Target, a DUF424 family protein from Candidatus Sysuiplasma superficiale: MFAIKIHRMPRETILAVCDSEILGMKFMDGEKRIEVYRSFYGDREIGEDELGQYMSEATIVNIVGHRSVAKAIELGYVDPERVLVIGKTVHAQFAILLK

Starting antibody Fv: VH: QVQLVQSGAEVKKPGASVKVSCKASGYTFFSSAIHWVRQAPGQGLEWMGTIYPFTGKTNYAQKFQGRVSMTRDTSTSTVYMELSSLRYEDTAVYYCARWEIYTNEESGRIFAIILAYWGQGTLVTVSS VL: QSVLTQPASVSGSPGQSITISCTGTSSDVGGSNGVSWYQQHPGKAPKLMIYEVSKRPSGVSSRFSGSKSGNTASLTISGLQAEDEADYYCFSRAGSNIYVFGGGTKLTVL

Structure prediction before any mutation:
């Protein structure tokens, strides 16, 4: 299961995604830090088969967690070598401009 | 359980085009990139390009840029590789292959096992 | 344009160990942990033997091992058996979503 939240703005649709098991957690790796805020990532839970559709409808996707990032890689949105590793988690953010 | 079944052998004349199909089964079609690789008789393996079925995004080796087109049909779980302006040296076995992703949570790294599963190959012969 | 350099052939006797090299540049083998190795018997599709430089997929014998030093990756086969006679290819990322094979090595078991 994945936690998501859709942030709609005048010119942007931001999809925040994380693995449900890391919602609310904080990760640190030297100077790098990320906190998986419930207010940014936690609106509802979805299954793996829904995630691609949500990503395709966003203009920006912000992703934390191994399973969520792996799915974005599988769909062709993220290069594995551009993923940011922060302690025991991973982060990626990318734009979807092919509407 | 994962299977990639390719279309049958083809004979083409120089200057023609060929379109090879690769039907995927045993997994969610959108969940994996498909690569195309060819092998001329007695020669080595040559990577041609990649298609991501969900997005339709493609990346081609520079050698084939302008002559190759990779597409997919989501309703039939099939990808296609079309090679145009065929030459005698395009005679080869053409393979499709699927990648696999895994994660090492101890290191925090995500790995792609490129070309994890292979189709049976399709012989394309270019002859006058 | 870039092809990873492998010896054209290597040979060994049953029970021996052999090593196949794969030399590239800092922008492919040297700059990537994604080096993989494929075995191909005549008339068959290639089979993945090693990925991520040194990892074995399930079902591949521990006689196969891989390593990398600088711009050179190596496949080592210990305890050679007749069925190891095949062609071997290395494969690496060569750019953003761009990949390349080595020229291939024919292994003969004498």
């Amino acid at each position: 299961m994945f936690a998501i939240k859709i942030h709609r703005m005048p010119r942007e649709t931001i999809l925040a995604v994380c693995d449900s098991e890391i919602l609310g957690m904080k990760f640190m790796d030297g100077e790098k830090r990320i906190e998986v805020y419930r207010s940014f990532y936690g609106d509802r839970e979805i299954g793996e088969d829904e995630l691609g559709q949500y990503m395709s409808e966003a203009t920006i996707v912000n992703i934390v967690g191994h399973r969520s990032v792996a799915k974005a890689i599988e769909l062709g949105y993220v290069d594995p070598e551009r993923v940011l590793v922060i302690g025991k988690t991973v982060h990626a953010q990318f734009a979807i401009l092919l509407k | 359980q994962v299977q990639l079944v390719q279309s049958g052998a083809e004979v083409k004349k120089p200057g023609a085009s060929v379109k090879v199909s690769c039907k995927a089964s045993g997994y969610t079609f959108f969940s994996s990139a498909i690569h195309w690789v060819r092998q001329a008789p007695g020669q080595g393996l040559e990577w041609m390009g990649t298609i991501y079925p969900f997005t339709g995004k493609t990346n081609y080796a520079q050698k084939f840029q302008g002559r190759v087109s990779m597409t997919r049909d989501t309703s039939t779980s099939t990808v296609y590789m079309e090679l145009s302006s065929l030459r005698y040296e395009d005679t080869a076995v053409y393979y499709c292959a699927r990648w696999e992703i895994y994660t090492n949570e101890e290191s925090g790294r995500i790995f792609a096992i490129i070309l994890a599963y292979w189709g049976q190959g399709t012989l394309v012969t270019v002859s006058s | 344009q870039s092809v990873l350099t492998q010896p054209a052939s290597v040979s060994g006797s049953p029970g021996q160990s052999i090593t196949i090299s794969c030399t590239g540049t800092s922008s492919d083998v040297g700059g990537s942990n994604g080096v993989s190795w494929y075995q191909q018997h005549p008339g068959k599709a290639p089979k993945l033997m090693i990925y991520e430089v040194s990892k074995r997929p399930s079902g591949v014998s521990s006689r196969f091992s891989g390593s990398k030093s600088g711009n050179t990756a190596s496949l080592t086969i210990s305890g050679l058996q007749a069925e190891d006679e095949a062609d071997y290819y290395c494969f690496s990322r060569a750019g953003s979503n761009i990949y390349v094979f080595g020229g291939g090595t024919k292994l003969t078991v004498l």

The site centers on a target helix carrying H66, V69, I73, E74 and L75, and the following loop from G76 to E81. At the start, CDR-H3 lies against the helix, CDR-H2 covers L75 and G76, and VH F54 also reaches G52. VL R93 forms salt bridges with D79 and E81.

Binder residues are marked VH or VL, unmarked residues belong to the target, and numbering is sequential along each chain. All structures and binding effects are computed rather than measured, so they may be mistaken. The parent sequence is the best design so far.

## Trial 1: VH Y52R

If we introduce VH Y52R, we see looser predicted binding. The CDR-H2 tyrosine rests on L75 and G76, whereas the arginine variant cannot be placed reliably. A flat ring may suit this uncharged patch better than a flexible cation. The parent sequence stays.

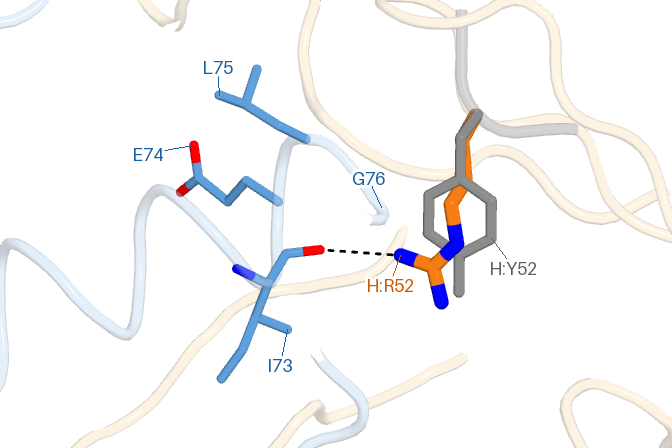
VH Y52R beside target I73, E74, L75 and G76, with the old side chain gray, the new one orange and target residues blue. Here and below, any dashes link polar atoms that lie close in one sampled model; the text goes by what most predictions agree on, which may be fewer bonds.

## Trial 2: VH S31D

The VH S31D variant outperforms the parent sequence in predicted binding. The CDR-H1 serine only grazes E74, while aspartate forms a salt bridge with K71, which apparently outweighs sitting near the negative E48. Elsewhere, VL S96 gains a hydrogen bond to D79 and VL S32 loses one to E81. The substitution is kept.

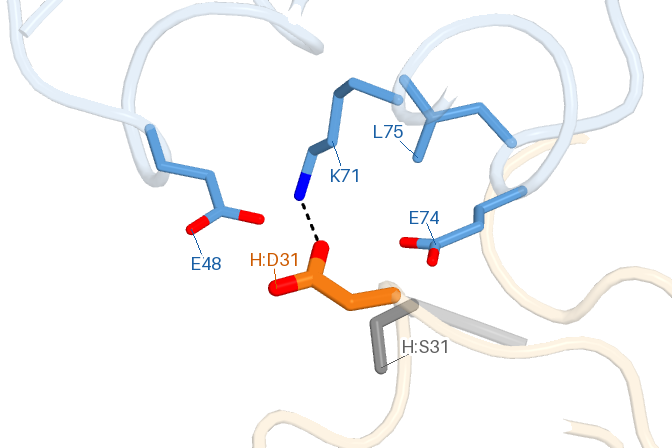
VH S31D with target E48, K71, E74 and L75.

## Trial 3: VH E105P

Introducing VH E105P decreases the predicted affinity. The glutamate lies against H66, and the proline variant has no dependable pose. Proline restricts the backbone and may distort CDR-H3. The substitution is dropped.

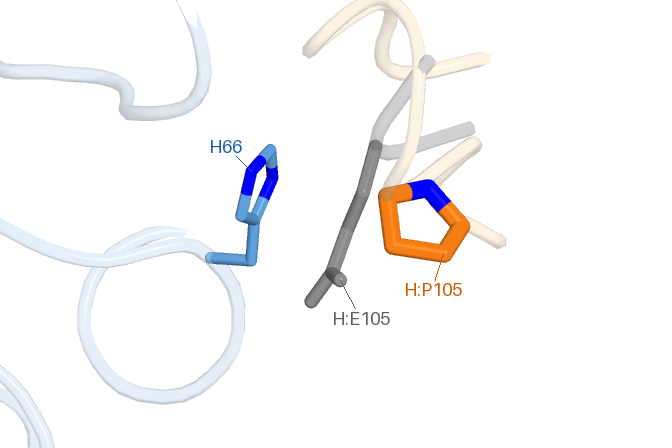
VH E105P with target H66.

## Trial 4: VH S32K

The computed verdict on VH S32K is beneficial. Serine hardly reaches E74, but the longer lysine lies along it and forms a salt bridge. That charge pair probably explains the gain, despite a lost contact between VH I110 and V90. The lysine joins the parent sequence.

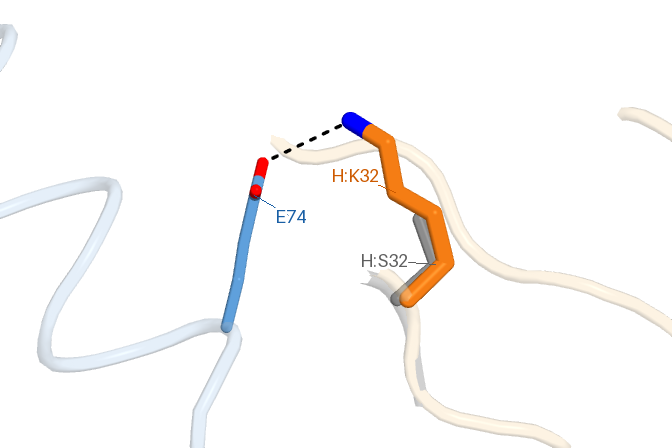
VH S32K with target E74.

## Trial 5: VH A33G/G108K

Summary for VH A33G/G108K: a predicted setback. VH position 33 brushes E74 with either residue. VH G108 skims H66, V85 and V90, its replacement skims only V85, and VH F111 gains contact with V90. These small shifts do not explain the decline, and neither substitution is kept.

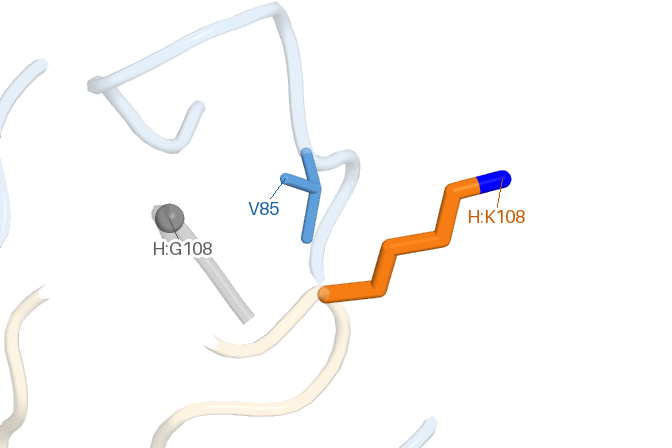
VH G108K with target V85, the old binder laid onto the new pose.

## Trial 6: VH A33K

With VH A33K introduced, we see much looser modelled binding. Alanine sits at the fringe of E74, so a lysine might seem able to pair with it, yet no reliable pose emerges. Given that the glycine variant also falls short, albeit with a second substitution, this position may fit a methyl group and little more. Alanine stays.

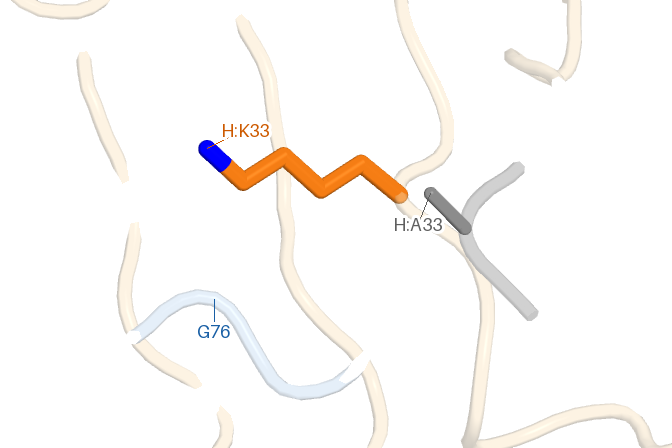
VH A33K with target G76.

## Trial 7: VH T55D

Predicted binding of the VH T55D variant falls far below that of the parent sequence. Threonine hydrogen-bonds to the L75 backbone and nestles against L75 and Y77. Aspartate only grazes Y77, probably because a carboxylate cannot donate a hydrogen bond and is costly to bury. A new bond from VH K57 to the G76 backbone does not compensate, and threonine stays.

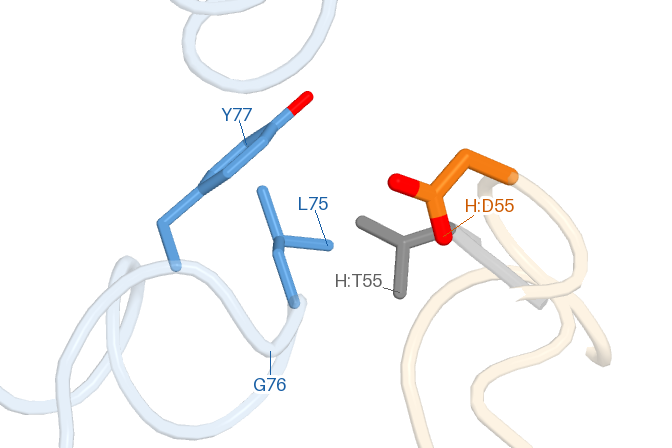
VH T55D with target L75, G76 and Y77.

## Trial 8: VH D31R

Introducing VH D31R lowers the expected affinity. Arginine gives up the salt bridge with K71, leans on E48 and pairs with both E48 and D49. The contacts alone do not explain the loss, though a positive charge near K71 may be unfavorable. Aspartate is retained.

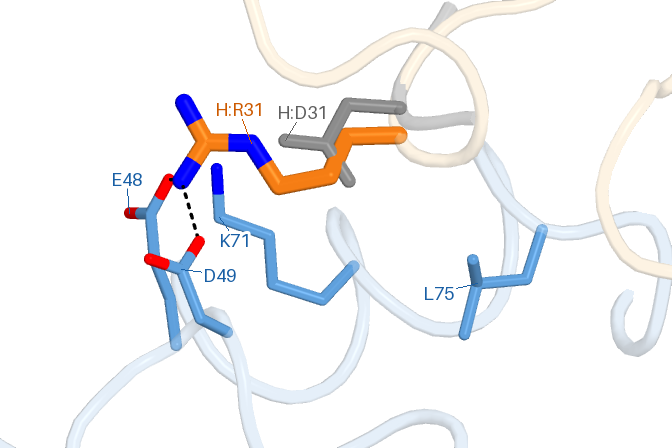
VH D31R with target E48, D49, K71 and L75.

## Trial 9: VH Y52R/S107N

For VH Y52R/S107N, the predicted verdict is strongly detrimental. Arginine here covers L75 and G76 as tyrosine does, and VH N107 brushes V85 where serine has no lasting contact. Arginine is already unfavorable alone in trial 1 and likely contributes, but the contacts do not account for the larger drop. Both are discarded.

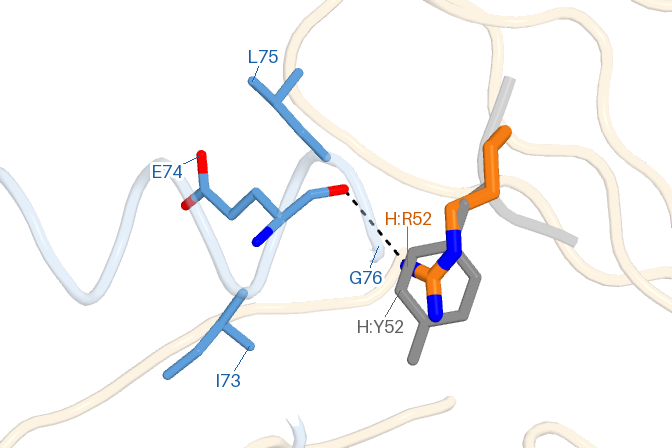
VH Y52R with target I73, E74, L75 and G76.

## Trial 10: VH Y52F/I101L

Summary for VH Y52F/I101L: a predicted improvement. Phenylalanine keeps the ring on L75 and G76 without the hydroxyl. Leucine settles against A70, I73 and E74, which isoleucine only skims, and VH W99 gains a hydrogen bond to E74. Branching farther from the backbone may fit the helix better, but neither substitution is tested alone. Both carry forward.

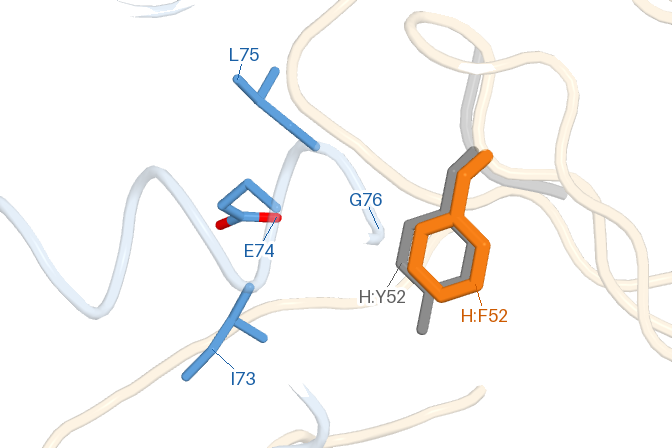
VH Y52F with target I73, E74, L75 and G76.

## Trial 11: VH F52Q/T103L

If we introduce VH F52Q/T103L, predicted binding loosens sharply. Glutamine keeps L75 and bonds to the E74 backbone but loses G76, while VH position 103 meets H66 with either residue. The hydrogen bonds from VH T55 to L75 and VH W99 to E74 disappear. Removing the ring may unsettle its neighbors, although the leucine could share the blame. Neither is kept.

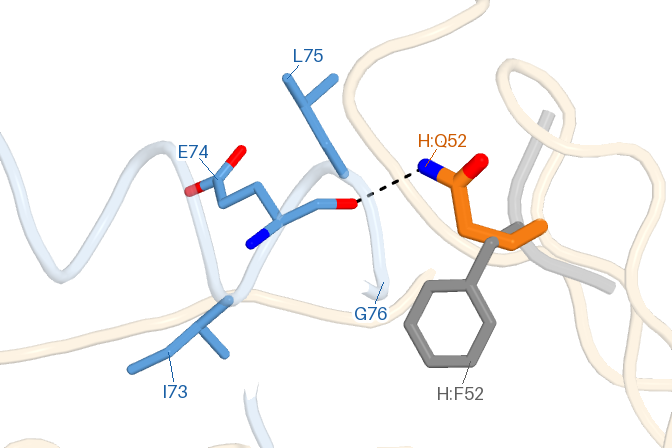
VH F52Q with target I73, E74, L75 and G76.

## Trial 12: VH F52A/L101P

The VH F52A/L101P variant greatly underperforms the parent sequence in modelled binding. The original side chains together cover A70 and I73 through G76, and the variant finds no trustworthy pose. Lost hydrophobic bulk and a proline-constrained CDR-H3 are both plausible causes. The pair is dropped.

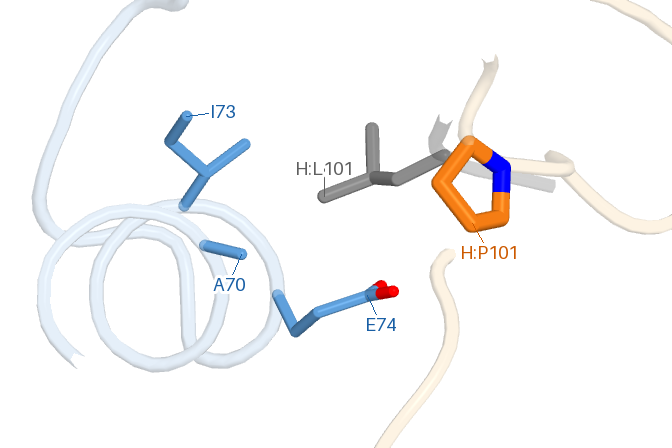
VH L101P with target A70, I73 and E74, the variant laid onto the earlier design's pose.

## Trial 13: VH W99E

Introducing VH W99E greatly decreases the computed affinity. Tryptophan presses on I73 and E74 and hydrogen-bonds to the latter, while the glutamate variant cannot be placed with confidence. Losing the large ring and bringing a negative charge toward E74 probably both hurt. Tryptophan stays.

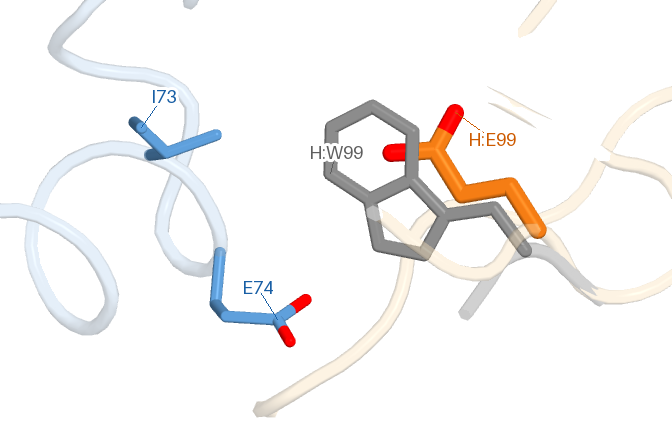
VH W99E with target I73 and E74, the variant laid onto the earlier design's pose.

## Trial 14: VH K32V

The predicted verdict on VH K32V is detrimental. Short, uncharged valine scarcely reaches E74, so the salt bridge goes, and VH W99 also loses its packing and hydrogen bond there. This suggests that lysine helps hold E74 in place for the tryptophan. Lysine is retained.

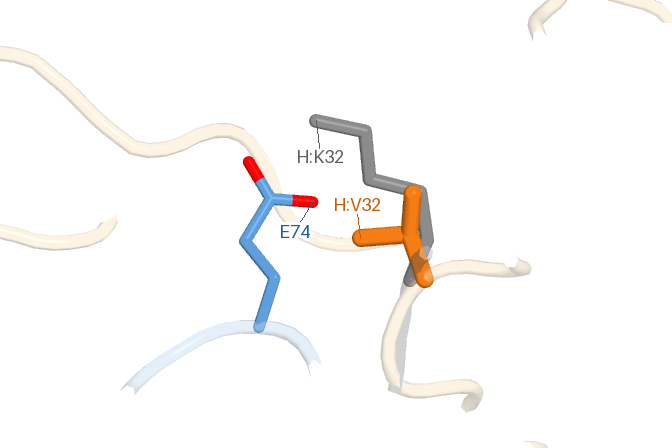
VH K32V with target E74.

## Trial 15: VH I110P/VL N97G

Summary for VH I110P/VL N97G: a computed improvement. Isoleucine lies across H66, V69, A70 and I73, whereas proline rests on V85, with VH F111 covering those helix residues. VL G97 grazes D79, where asparagine has no stable contact.

VH E105 and VH F111 gain packing on H66, and VH R109 gains a salt bridge with E81. VH D31 is no longer close to E48, and the VH G108 backbone loses a hydrogen bond to H66. CDR-H3 appears to rearrange, though the gain cannot be assigned to either substitution. Both are kept.

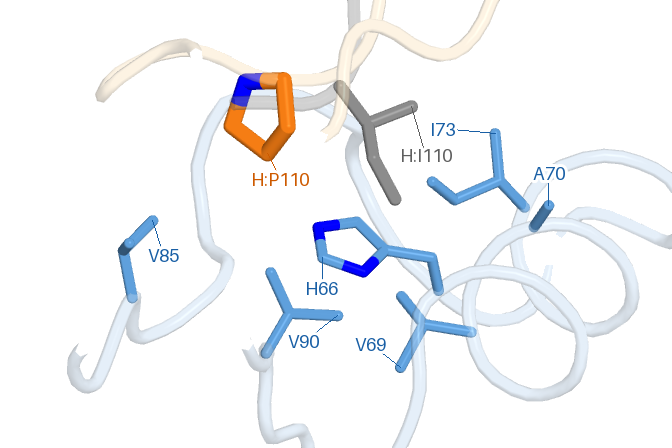
VH I110P with target H66, V69, A70, I73, V85 and V90.

## Trial 16: VL S32T

If we introduce VL S32T, predicted binding holds about steady. Serine has no consistent contact in the parent sequence, and threonine hydrogen-bonds to E81. However, VH R109 loses its salt bridge with E81, so the two effects may cancel. Serine stays.

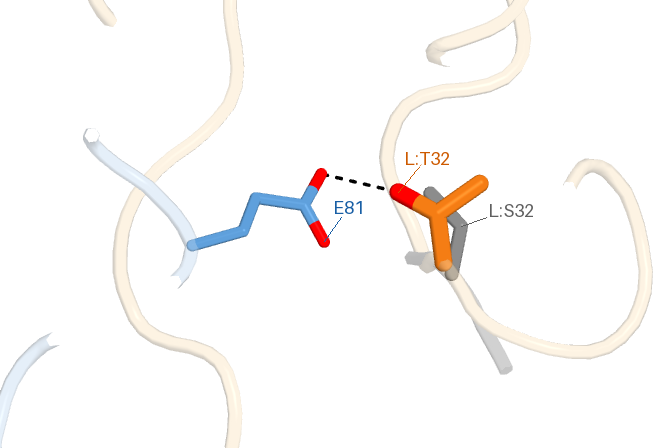
VL S32T with target E81.

## Final design

The best design, VH S31D/S32K/Y52F/I101L/I110P with VL N97G, is predicted to bind far better than the start, and its interface is modelled with confidence.

Final sequence: VH: QVQLVQSGAEVKKPGASVKVSCKASGYTFFDKAIHWVRQAPGQGLEWMGTIFPFTGKTNYAQKFQGRVSMTRDTSTSTVYMELSSLRYEDTAVYYCARWELYTNEESGRPFAIILAYWGQGTLVTVSS VL: QSVLTQPASVSGSPGQSITISCTGTSSDVGGSNGVSWYQQHPGKAPKLMIYEVSKRPSGVSSRFSGSKSGNTASLTISGLQAEDEADYYCFSRAGSGIYVFGGGTKLTVL

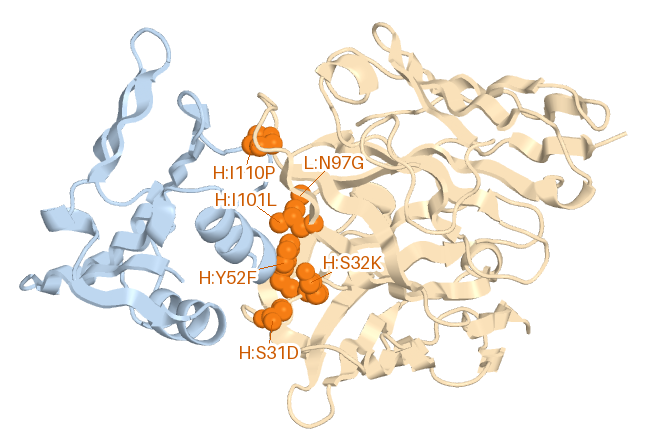
The final complex, with the target pale blue, the binder pale orange and side chains that differ from the start as orange spheres.

The predictions favor hydrophobic cover along the target helix. Aromatic VH F52 and VH F54 sit on L75, VH W99 and VH L101 lie on I73 and E74, and VH F111 spans the helix, P80, V83 and V90, with VH P110 beside it on V85. VH T55 supplies a small, neutral hydrogen-bond partner for the L75 backbone.

Around this core they favor matched charges: an acid at VH 31 for K71, a lysine at VH 32 for E74, and arginines at VL 93 and VH 109 for the acidic loop holding D79 and E81. They disfavor acids at VH 55 and VH 99, lysine at VH 33, arginine at VH 31, proline at VH 105, and every tested variant lacking a ring at VH 52.